This site on Rof, a transcriptional antiterminator from Hydrogenovibrio, poses a mixed chemical problem. A helix displays greasy side chains among charged ones, and a nearby strand offers backbone hydrogen bonds amid mostly basic residues.

Target sequence: MSISCHLYDQFEIAIMKHQQVKLSFHANKPDFVGHLKDLRTREGKEFVITESGDEICLDDVTDITVV

Starting nanobody: QVQLQESGGGLVQAGSSLRLACAATGSIFEIHSGGWYRQAPGKQRGMVAIITSSGRLYYADSVKGRFTISRDNAKNTVYLQMNSLKPEDTATYYCHALVATEEDGDYRYSLYWGQGTQVTVSS

Predicted complex (target, then binder):
Amino acid sequence: MSISCHLYDQFEIAIMKHQQVKLSFHANKPDFVGHLKDLRTREGKEFVITESGDEICLDDVTDITVV
Amino acid sequence: QVQLQESGGGLVQAGSSLRLACAATGSIFEIHSGGWYRQAPGKQRGMVAIITSSGRLYYADSVKGRFTISRDNAKNTVYLQMNSLKPEDTATYYCHALVATEEDGDYRYSLYWGQGTQVTVSS
């Protein structure tokens, strides 16, 4: 299931405002805490790029909150 | 290479209107989301308005009801209509946008800043 428009807007805002965020994931994956830099598409899927350069597939994210 | 260029700033009297424009140029596909920030001397840069890719609008409390952000994707331009200007609105205004570029058959949405345009509102 792809990410909702509201959740996607939160990624855009977090990048534009340089907010520290917590990302929650499906299936017992540990939370991510940090800053987000870019968004990308790759083979029809959407990714957020962290400030450290890691790619996170948005399909894996269940929630984003500012911390 | 992508560049953002602001225009429309100037010196005006309190109560006047100005419209700022931010044009994106270079090898771009579109402005994905747009924003305006401002910085007065001795203060930190603060958000004024954001328009997201879905068209959702966000404003700082100090400008709500007076300023309107909009986007024209056919012109790769983001606008800020500023009405009922006050001396407190005096600042350098910066365009701040997520711009889509093509990279190896994919799209990358990266954040850019413009050089800034001065708005001065006298009483």
């Amino acid at each position: 299931m792809s990410i909702s428009c509201h959740l996607y807007d939160q990624f855009e805002i977090a990048i534009m405002k340089h907010q520290q965020v917590k990302l929650s994931f499906h299936a017992n994956k540990p939370d991510f805490v940090g800053h987000l830099k870019d968004l990308r598409t790759r083979e029809g899927k959407e990714f957020v790029i962290t400030e450290s350069g890691d790619e996170i597939c948005l399909d894996d994210v269940t929630d984003i909150t500012v911390v | 290479q992508v560049q953002l260029q602001e225009s429309g700033g100037g010196l005006v009297q309190a109560g006047s209107s100005l419209r700022l424009a931010c044009a994106a140029t270079g090898s771009i596909f579109e402005i994905h989301s747009g924003g305006w920030y401002r910085q007065a001397p001795g203060k930190q840069r603060g958000m004024v308005a954001i328009i997201t890719s879905s068209g959702r609008l966000y404003y700082a409390d100090s400008v709500k009801g007076r300023f309107t952000i909009s986007r024209d994707n056919a012109k790769n331009t983001v606008y800020l209509q500023m009405n009922s200007l006050k001396p407190e609105d005096t600042a350098t205004y910066y365009c701040h946008a997520l711009v889509a570029t093509e990279e190896d058959g994919d799209y990358r949405y990266s954040l850019y800043w413009g050089q800034g345009t001065q708005v001065t509102v006298s009483s």

Numbering is sequential along each chain, not by an antibody scheme. At the start, the binder's CDR1 and CDR2 face the target helix around Y8 to K17, while CDR3 touches both that helix and the target strand, K37 to R42. All structures and effects here are computed, with no experimental measurement. Each variant is compared with the template, the best design so far.

## Variant 1: I50Q and R56K

In CDR2, I50 rests against target I13, M16 and K17, while R56 grazes target H6 and D9. The replacements leave the nanobody a weaker predicted binder. K56 forms a salt bridge with target D9, but Q50 keeps only target M16. The new charge pair probably cannot repay the lost hydrophobic contact.

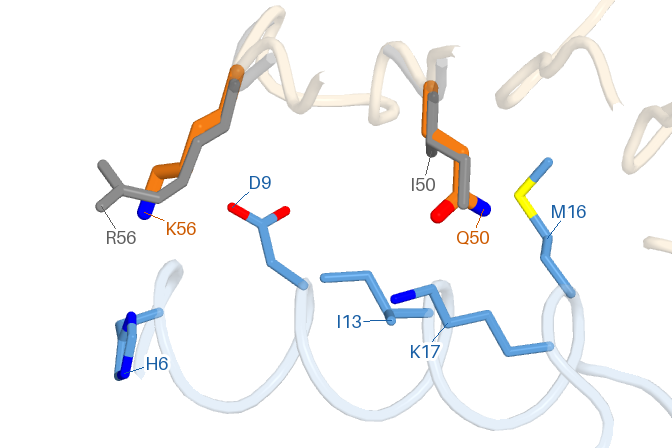
I50Q and R56K beside target D9, I13, M16 and K17, with old side chains gray, new ones orange and target residues blue. Throughout, dashed lines are the polar contacts of just the one model drawn; the text follows the consensus of the predictions, so the two can differ.

## Variant 2: D106E and Y107L

In CDR3, D106 touches target T41 and R42 and hydrogen-bonds to the target's E43 backbone; Y107 pairs backbones with target T41. Predicted binding is essentially unaffected. E106 makes salt bridges to target R40 and R42, and L107 retains the pairing. However, E106 approaches acidic target E55 and binder R108 loses its bridge to target D38, so the effects may cancel.

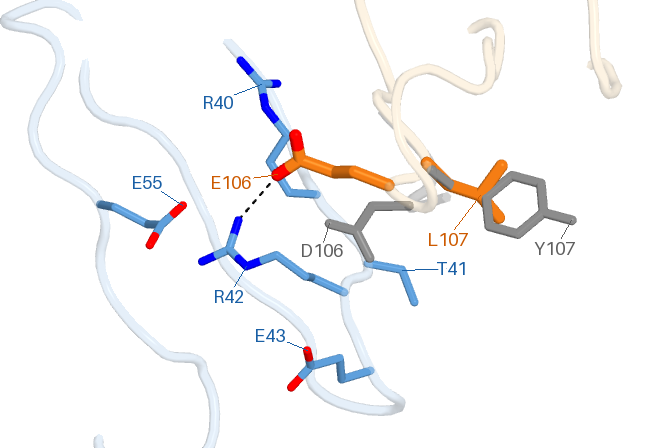
D106E and Y107L with target R40 to E43 and E55.

## Variant 3: G34D and Y109K

G34 in CDR1 skims target M16, while Y109 in CDR3 lies along target L39, R40 and T41. The predicted outcome is a large loss of affinity. K109 reaches target Y8 and E46 but packs only against target L39, and binder H32 loses target Y8. Placing a carboxylate near methionine may add a desolvation cost.

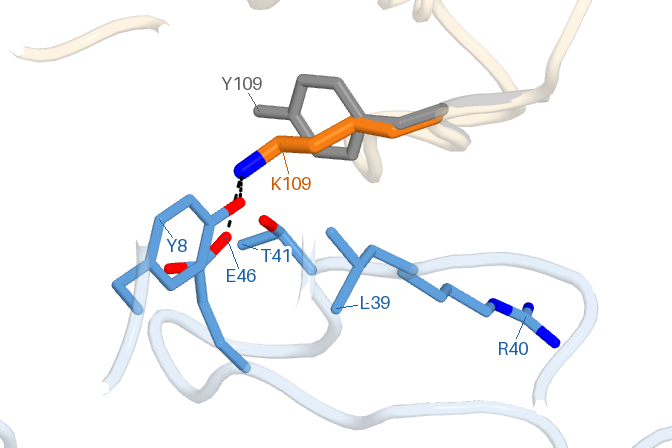
Y109K with target Y8, L39, R40, T41 and E46.

## Variant 4: Y107W and Y109H

Both tyrosines pair with the target strand's backbone, at T41 and L39 respectively. Replacing them likely disfavors complex formation in the model. The pairing survives and W107 leans on target T41, but H109 gives up packing against target R40 and T41. The smaller, more polar ring may cover the strand less well.

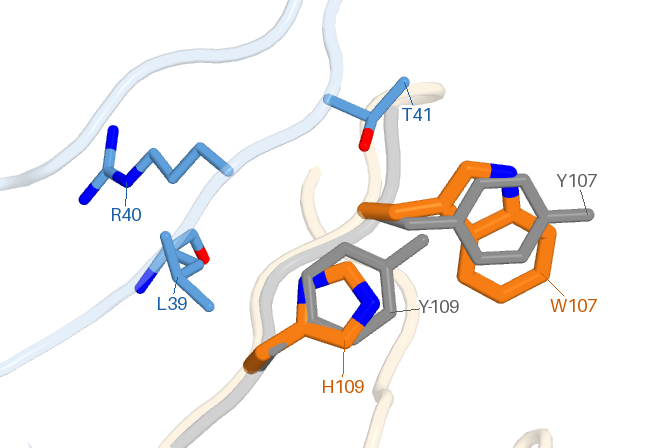
Y107W and Y109H with target L39, R40 and T41.

## Variant 5: Y109R and L111F

Y109 covers target L39 to T41, and L111, further along CDR3, touches target I15 and M16. The replacements leave an about equally good predicted binder. R109 bonds to target Y8, T41 and E46, shifting its backbone pairing to T41, and F111 adds target D38 and L39. Binder H32 loses target Y8 and binder L98 loses target E12, suggesting an even trade.

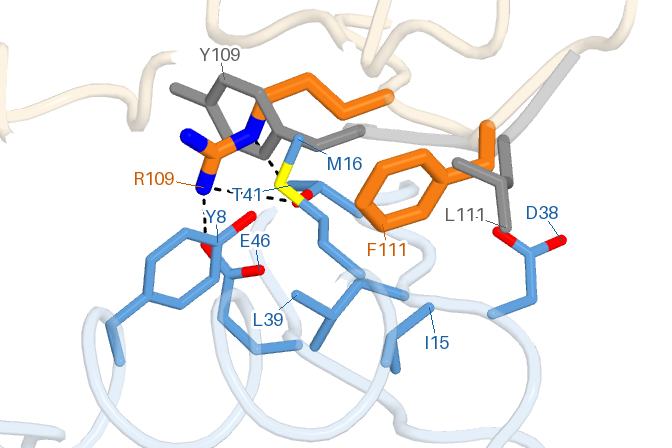
Y109R and L111F with target Y8, I15, M16, D38, T41 and E46, the old binder overlaid on the new pose.

## Variant 6: S33A and Y109I

S33 in CDR1 hardly reaches target E12 and M16, while Y109 lines the target strand. Predicted binding is enhanced, and this becomes the template. A33 now packs against both helix residues, I109 holds target L39 and R40, and binder S110 gains a hydrogen bond to target D38. Compact nonpolar side chains may seat both loops better, though neither replacement can take sole credit.

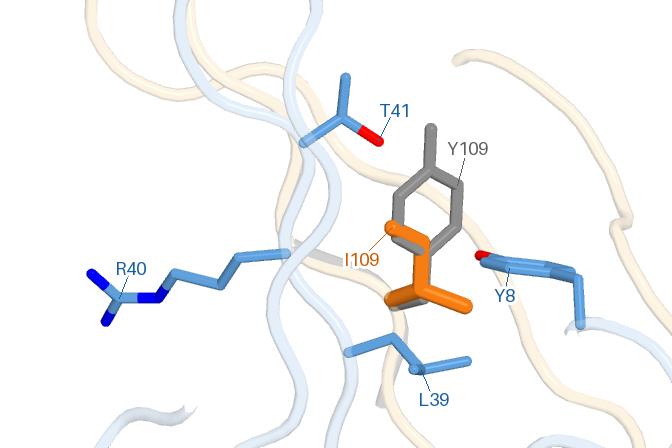
Y109I with target Y8, L39, R40 and T41.

## Variant 7: D106E and S110H

In this template's CDR3, D106 forms a salt bridge with target R42, and S110 hydrogen-bonds to target D38. The prediction is a gain of affinity, so both replacements carry forward. The longer E106 bridges target R40 as well as R42, and H110 adds packing to its bond with target D38. D106E brought no net gain in variant 2, so histidine or the changed context may matter.

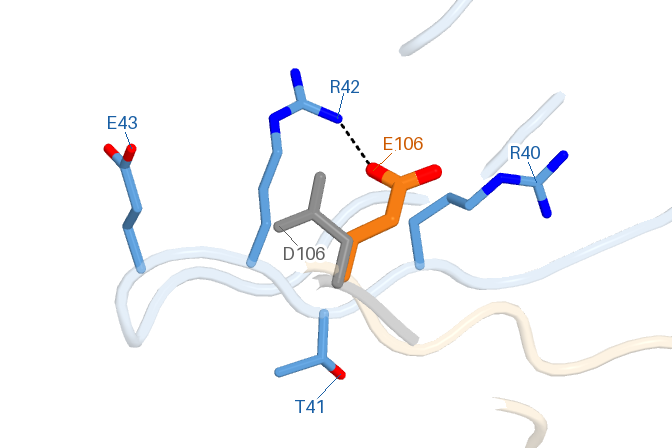
D106E with target R40 to E43.

## Variant 8: S53L and I109M

S53 in CDR2 bonds to target E12 through both hydroxyl and backbone; I109 contacts target L39 and R40. The pair is predicted to strongly disfavor complex formation. L53 reaches target Y8 but forfeits the hydroxyl bond, and binder A33 and Y107 lose some packing. M109 retains the old contacts, so leaving the target carboxylate less satisfied is a plausible cause.

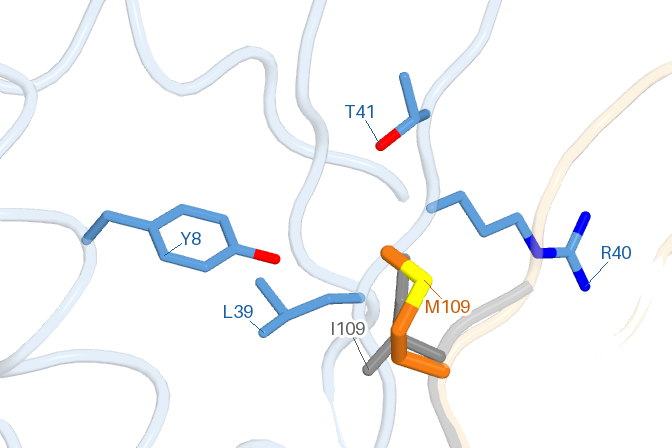
I109M with target Y8, L39, R40 and T41.

## Variant 9: G34Y and I109Y

G34 sits just within reach of target M16, and I109 rests on target L39 and R40. These replacements make a much weaker predicted binder. Y109 adds a hydrogen bond to target T41, but Y34 gains nothing, and binder I50 and L98 both lose target M16. A bulky ring at 34 probably disturbs the packing around that methionine.

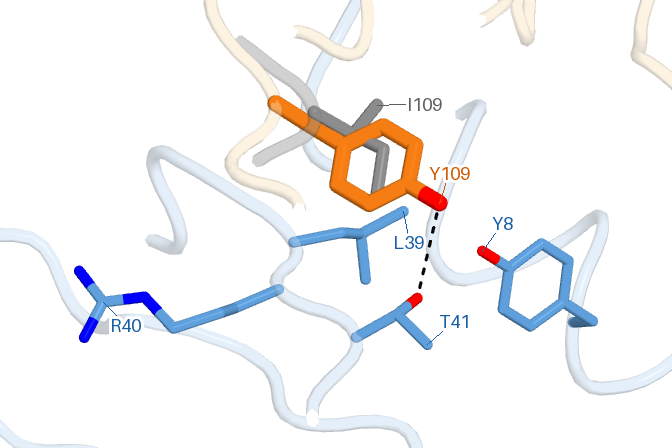
I109Y with target Y8, L39, R40 and T41.

## Variant 10: Y58H and Y107R

Y58 in CDR2 leans on target I13, and Y107 both touches and pairs with target T41. Modelled binding is about unchanged, so the template stays. H58 preserves the helix contact, while R107 keeps only the backbone bond. Neither tyrosine ring appears essential.

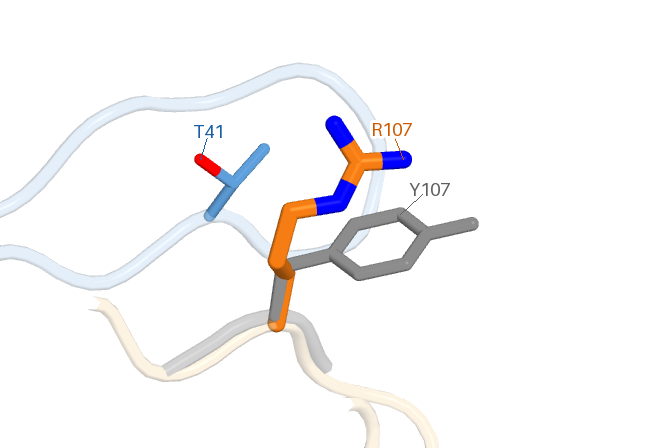
Y107R with target T41.

## Variant 11: Y58E and L111P

Y58 contacts target I13, and L111 contacts target I15 and M16. Predicted affinity rises, making this the template. E58 keeps its contact and adds a salt bridge to target K17, while P111 retains only target I15. Binder H32 gains a bond to target E12, and binder R56 settles against target D9 and I13 as I50 leaves the latter. Charge pairing and a stiffer CDR3 could both contribute.

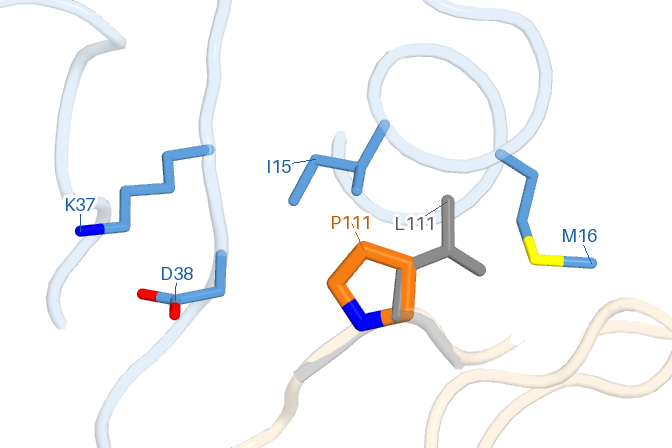
L111P with target I15, M16, K37 and D38.

## Variant 12: H96F and I109L

H96 in CDR3 touches target M16 and bonds to its backbone; I109 spans target L39 and R40. The model has these replacements strongly disfavoring the complex. F96 keeps the packing but cannot hydrogen-bond, L109 loses target R40, and binder H32 loses target Y8 and E12. A backbone group stripped of a partner may explain part of the cost.

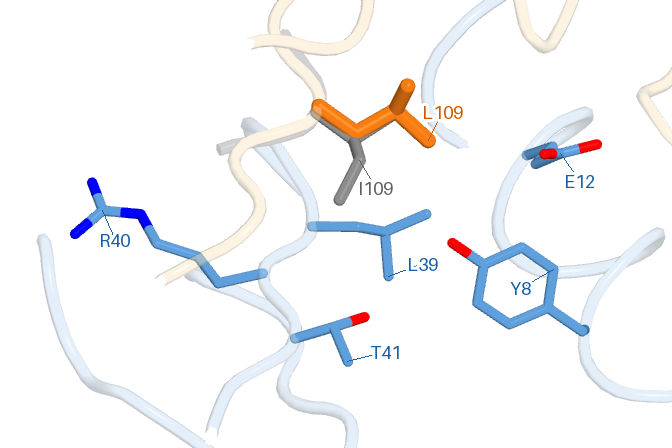
I109L with target Y8, E12 and L39 to T41.

## Variant 13: T52V and L98F

T52 in CDR2 bonds to target D9 and touches target I13; L98 in CDR3 lies against target E12 and M16. The result is a far weaker predicted binder. V52 adds target E12 and F98 adds target I15 and L39, yet the hydrogen bond disappears, and binder H32 and R56 lose helix packing. The missing hydroxyl, crowding by phenylalanine, or both could be responsible.

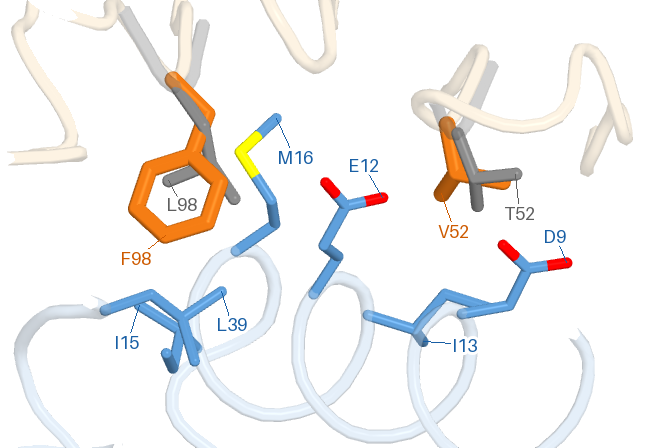
T52V and L98F with target D9, E12, I13, I15, M16 and L39.

## Variant 14: G35E and Y107G

G35 in CDR1 only brushes target M16, and Y107 pairs with target T41. Computed binding is sharply diminished. E35 presses on the methionine, whose backbone loses its bond from binder framework residue Y37, while G107 keeps the pairing. Burying a charge is probably costly, and glycine may also loosen CDR3.

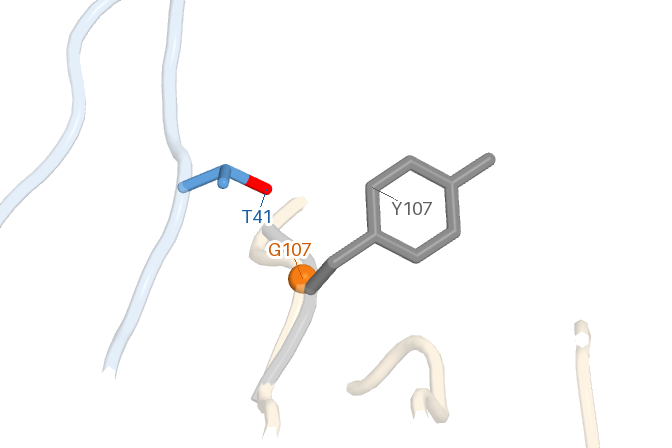
Y107G with target T41.

## Variant 15: G35N and T52M

G35 lies near target M16, while T52 bonds to target D9 and contacts target I13. The predicted outcome is a steep loss of affinity. N35 gains no contact, and M52 packs without the hydrogen bond. Binder I50, R56 and E58 each lose helix packing, suggesting that the added bulk displaces CDR2.

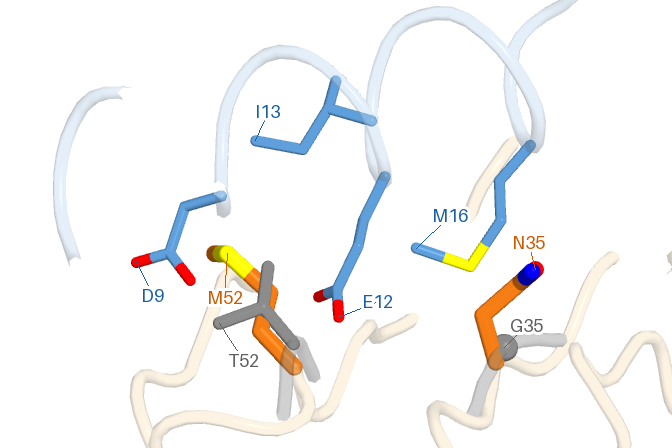
G35N and T52M with target D9, E12, I13 and M16.

## Variant 16: A33L and P111L

A33 fits against target E12 and M16, and P111 against target I15. Leucine at both positions is expected to disfavor complex formation. L33 adds target I13 and L111 regains target M16, but binder Y37 loses its bond to that methionine's backbone, and binder R56 and E58 lose some packing. The larger side chains seem to gain contact at their neighbours' expense.

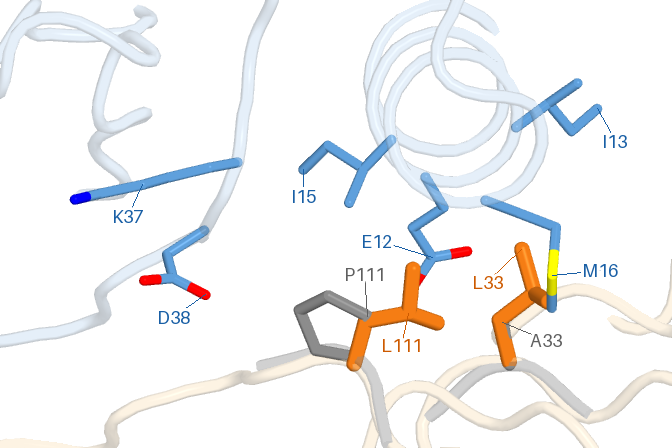
A33L and P111L with target E12, I13, I15 and M16.

## Variant 17: I50R and S54P

In CDR2, I50 touches target M16 and K17, and S54 hydrogen-bonds to target D9. The replacements leave a much weaker predicted binder. The complex cannot be placed reliably, so there are no new contacts to interpret. On chemical grounds, arginine could repel target K17, while proline removes a hydroxyl and may distort the loop.

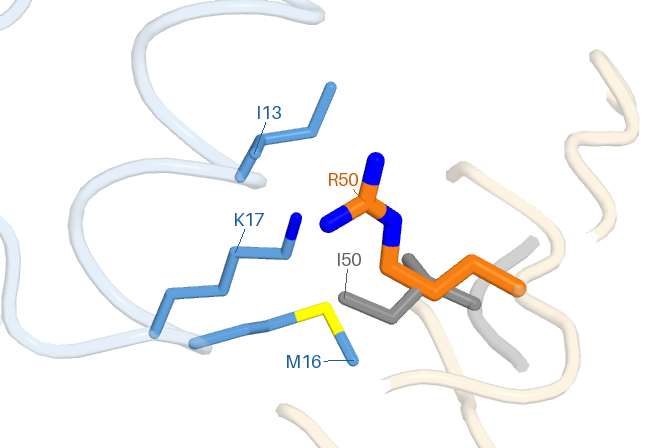
I50R with target I13, M16 and K17.

## Variant 18: I109F and P111M

I109 lies on target L39 and R40, and P111 on target I15. Predicted binding is greatly diminished. F109 adds target T41 and M111 adds target M16, but binder H96 loses both its bond and its packing with that methionine, and binder L98 loses target E12. Extra bulk may lever the start of CDR3 off the helix.

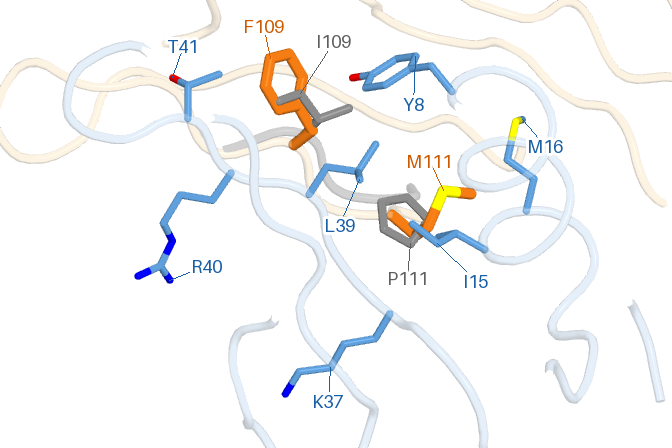
I109F and P111M with target I15, M16 and L39 to T41.

## Variant 19: S53R and I109V

S53 offers its hydroxyl to target E12, and I109 contacts target L39 and R40. A loss of affinity is predicted. R53 keeps only the backbone bond and forms no salt bridge, while the shorter V109 loses target R40. Binder H32 and A33 also shed helix contacts. An opposite charge nearby seems a poor substitute for a well-placed hydroxyl, though valine may share the blame.

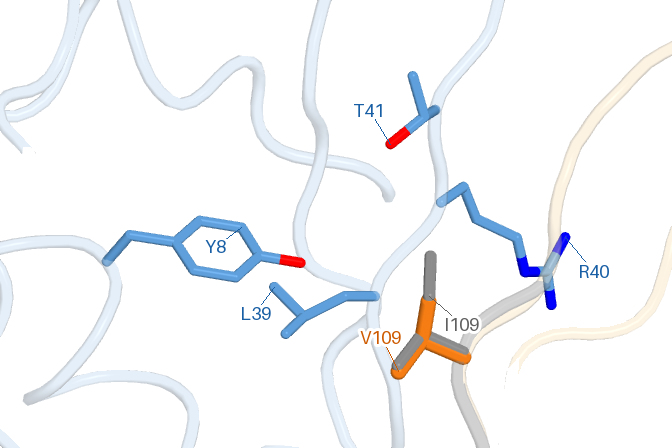
I109V with target Y8, L39, R40 and T41.

## What this target wants

The best design is variant 11, carrying S33A, Y58E, D106E, Y109I, S110H and L111P. It is predicted to bind far better than the start, with a confidently modelled interface.

Final sequence: QVQLQESGGGLVQAGSSLRLACAATGSIFEIHAGGWYRQAPGKQRGMVAIITSSGRLEYADSVKGRFTISRDNAKNTVYLQMNSLKPEDTATYYCHALVATEEDGEYRIHPYWGQGTQVTVSS

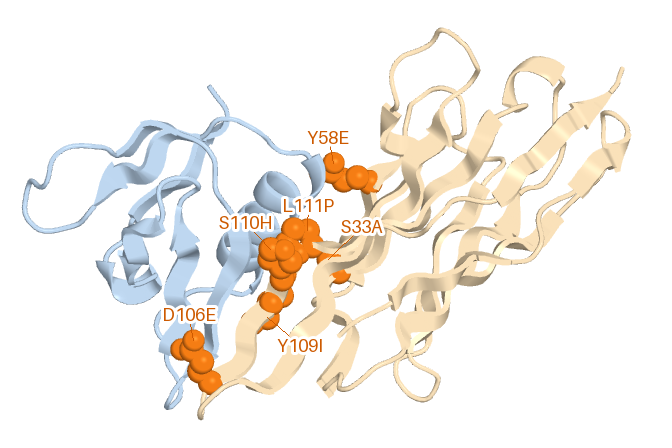
The final complex, with the target pale blue, the binder pale orange and side chains that differ from the start as orange spheres.

Along the helix, the predictions favor small hydroxyl side chains at binder 52 to 54, facing target D9 and E12. Around target M16 they favor modest nonpolar side chains, the binder's A33, I50 and L98, with binder Y37 and H96 hydrogen-bonding to the methionine's backbone. An acid at binder 58 complements target K17, and binder P111 covers target I15.

Along the strand, they favor backbone pairing through binder 107 and 109, with isoleucine at 109 and some latitude in the side chain at 107. Binder E106 reaches target R40 and R42, and binder H110 meets target D38.

Because the replacements come in pairs, these individual preferences remain inferences. With that caution, the predictions argue against replacing the binder's glycines at 34 and 35, making 50 polar, removing the hydrogen-bonding side chains at 52 to 54 or 96, and adding bulk that gains contacts while dislodging its neighbours.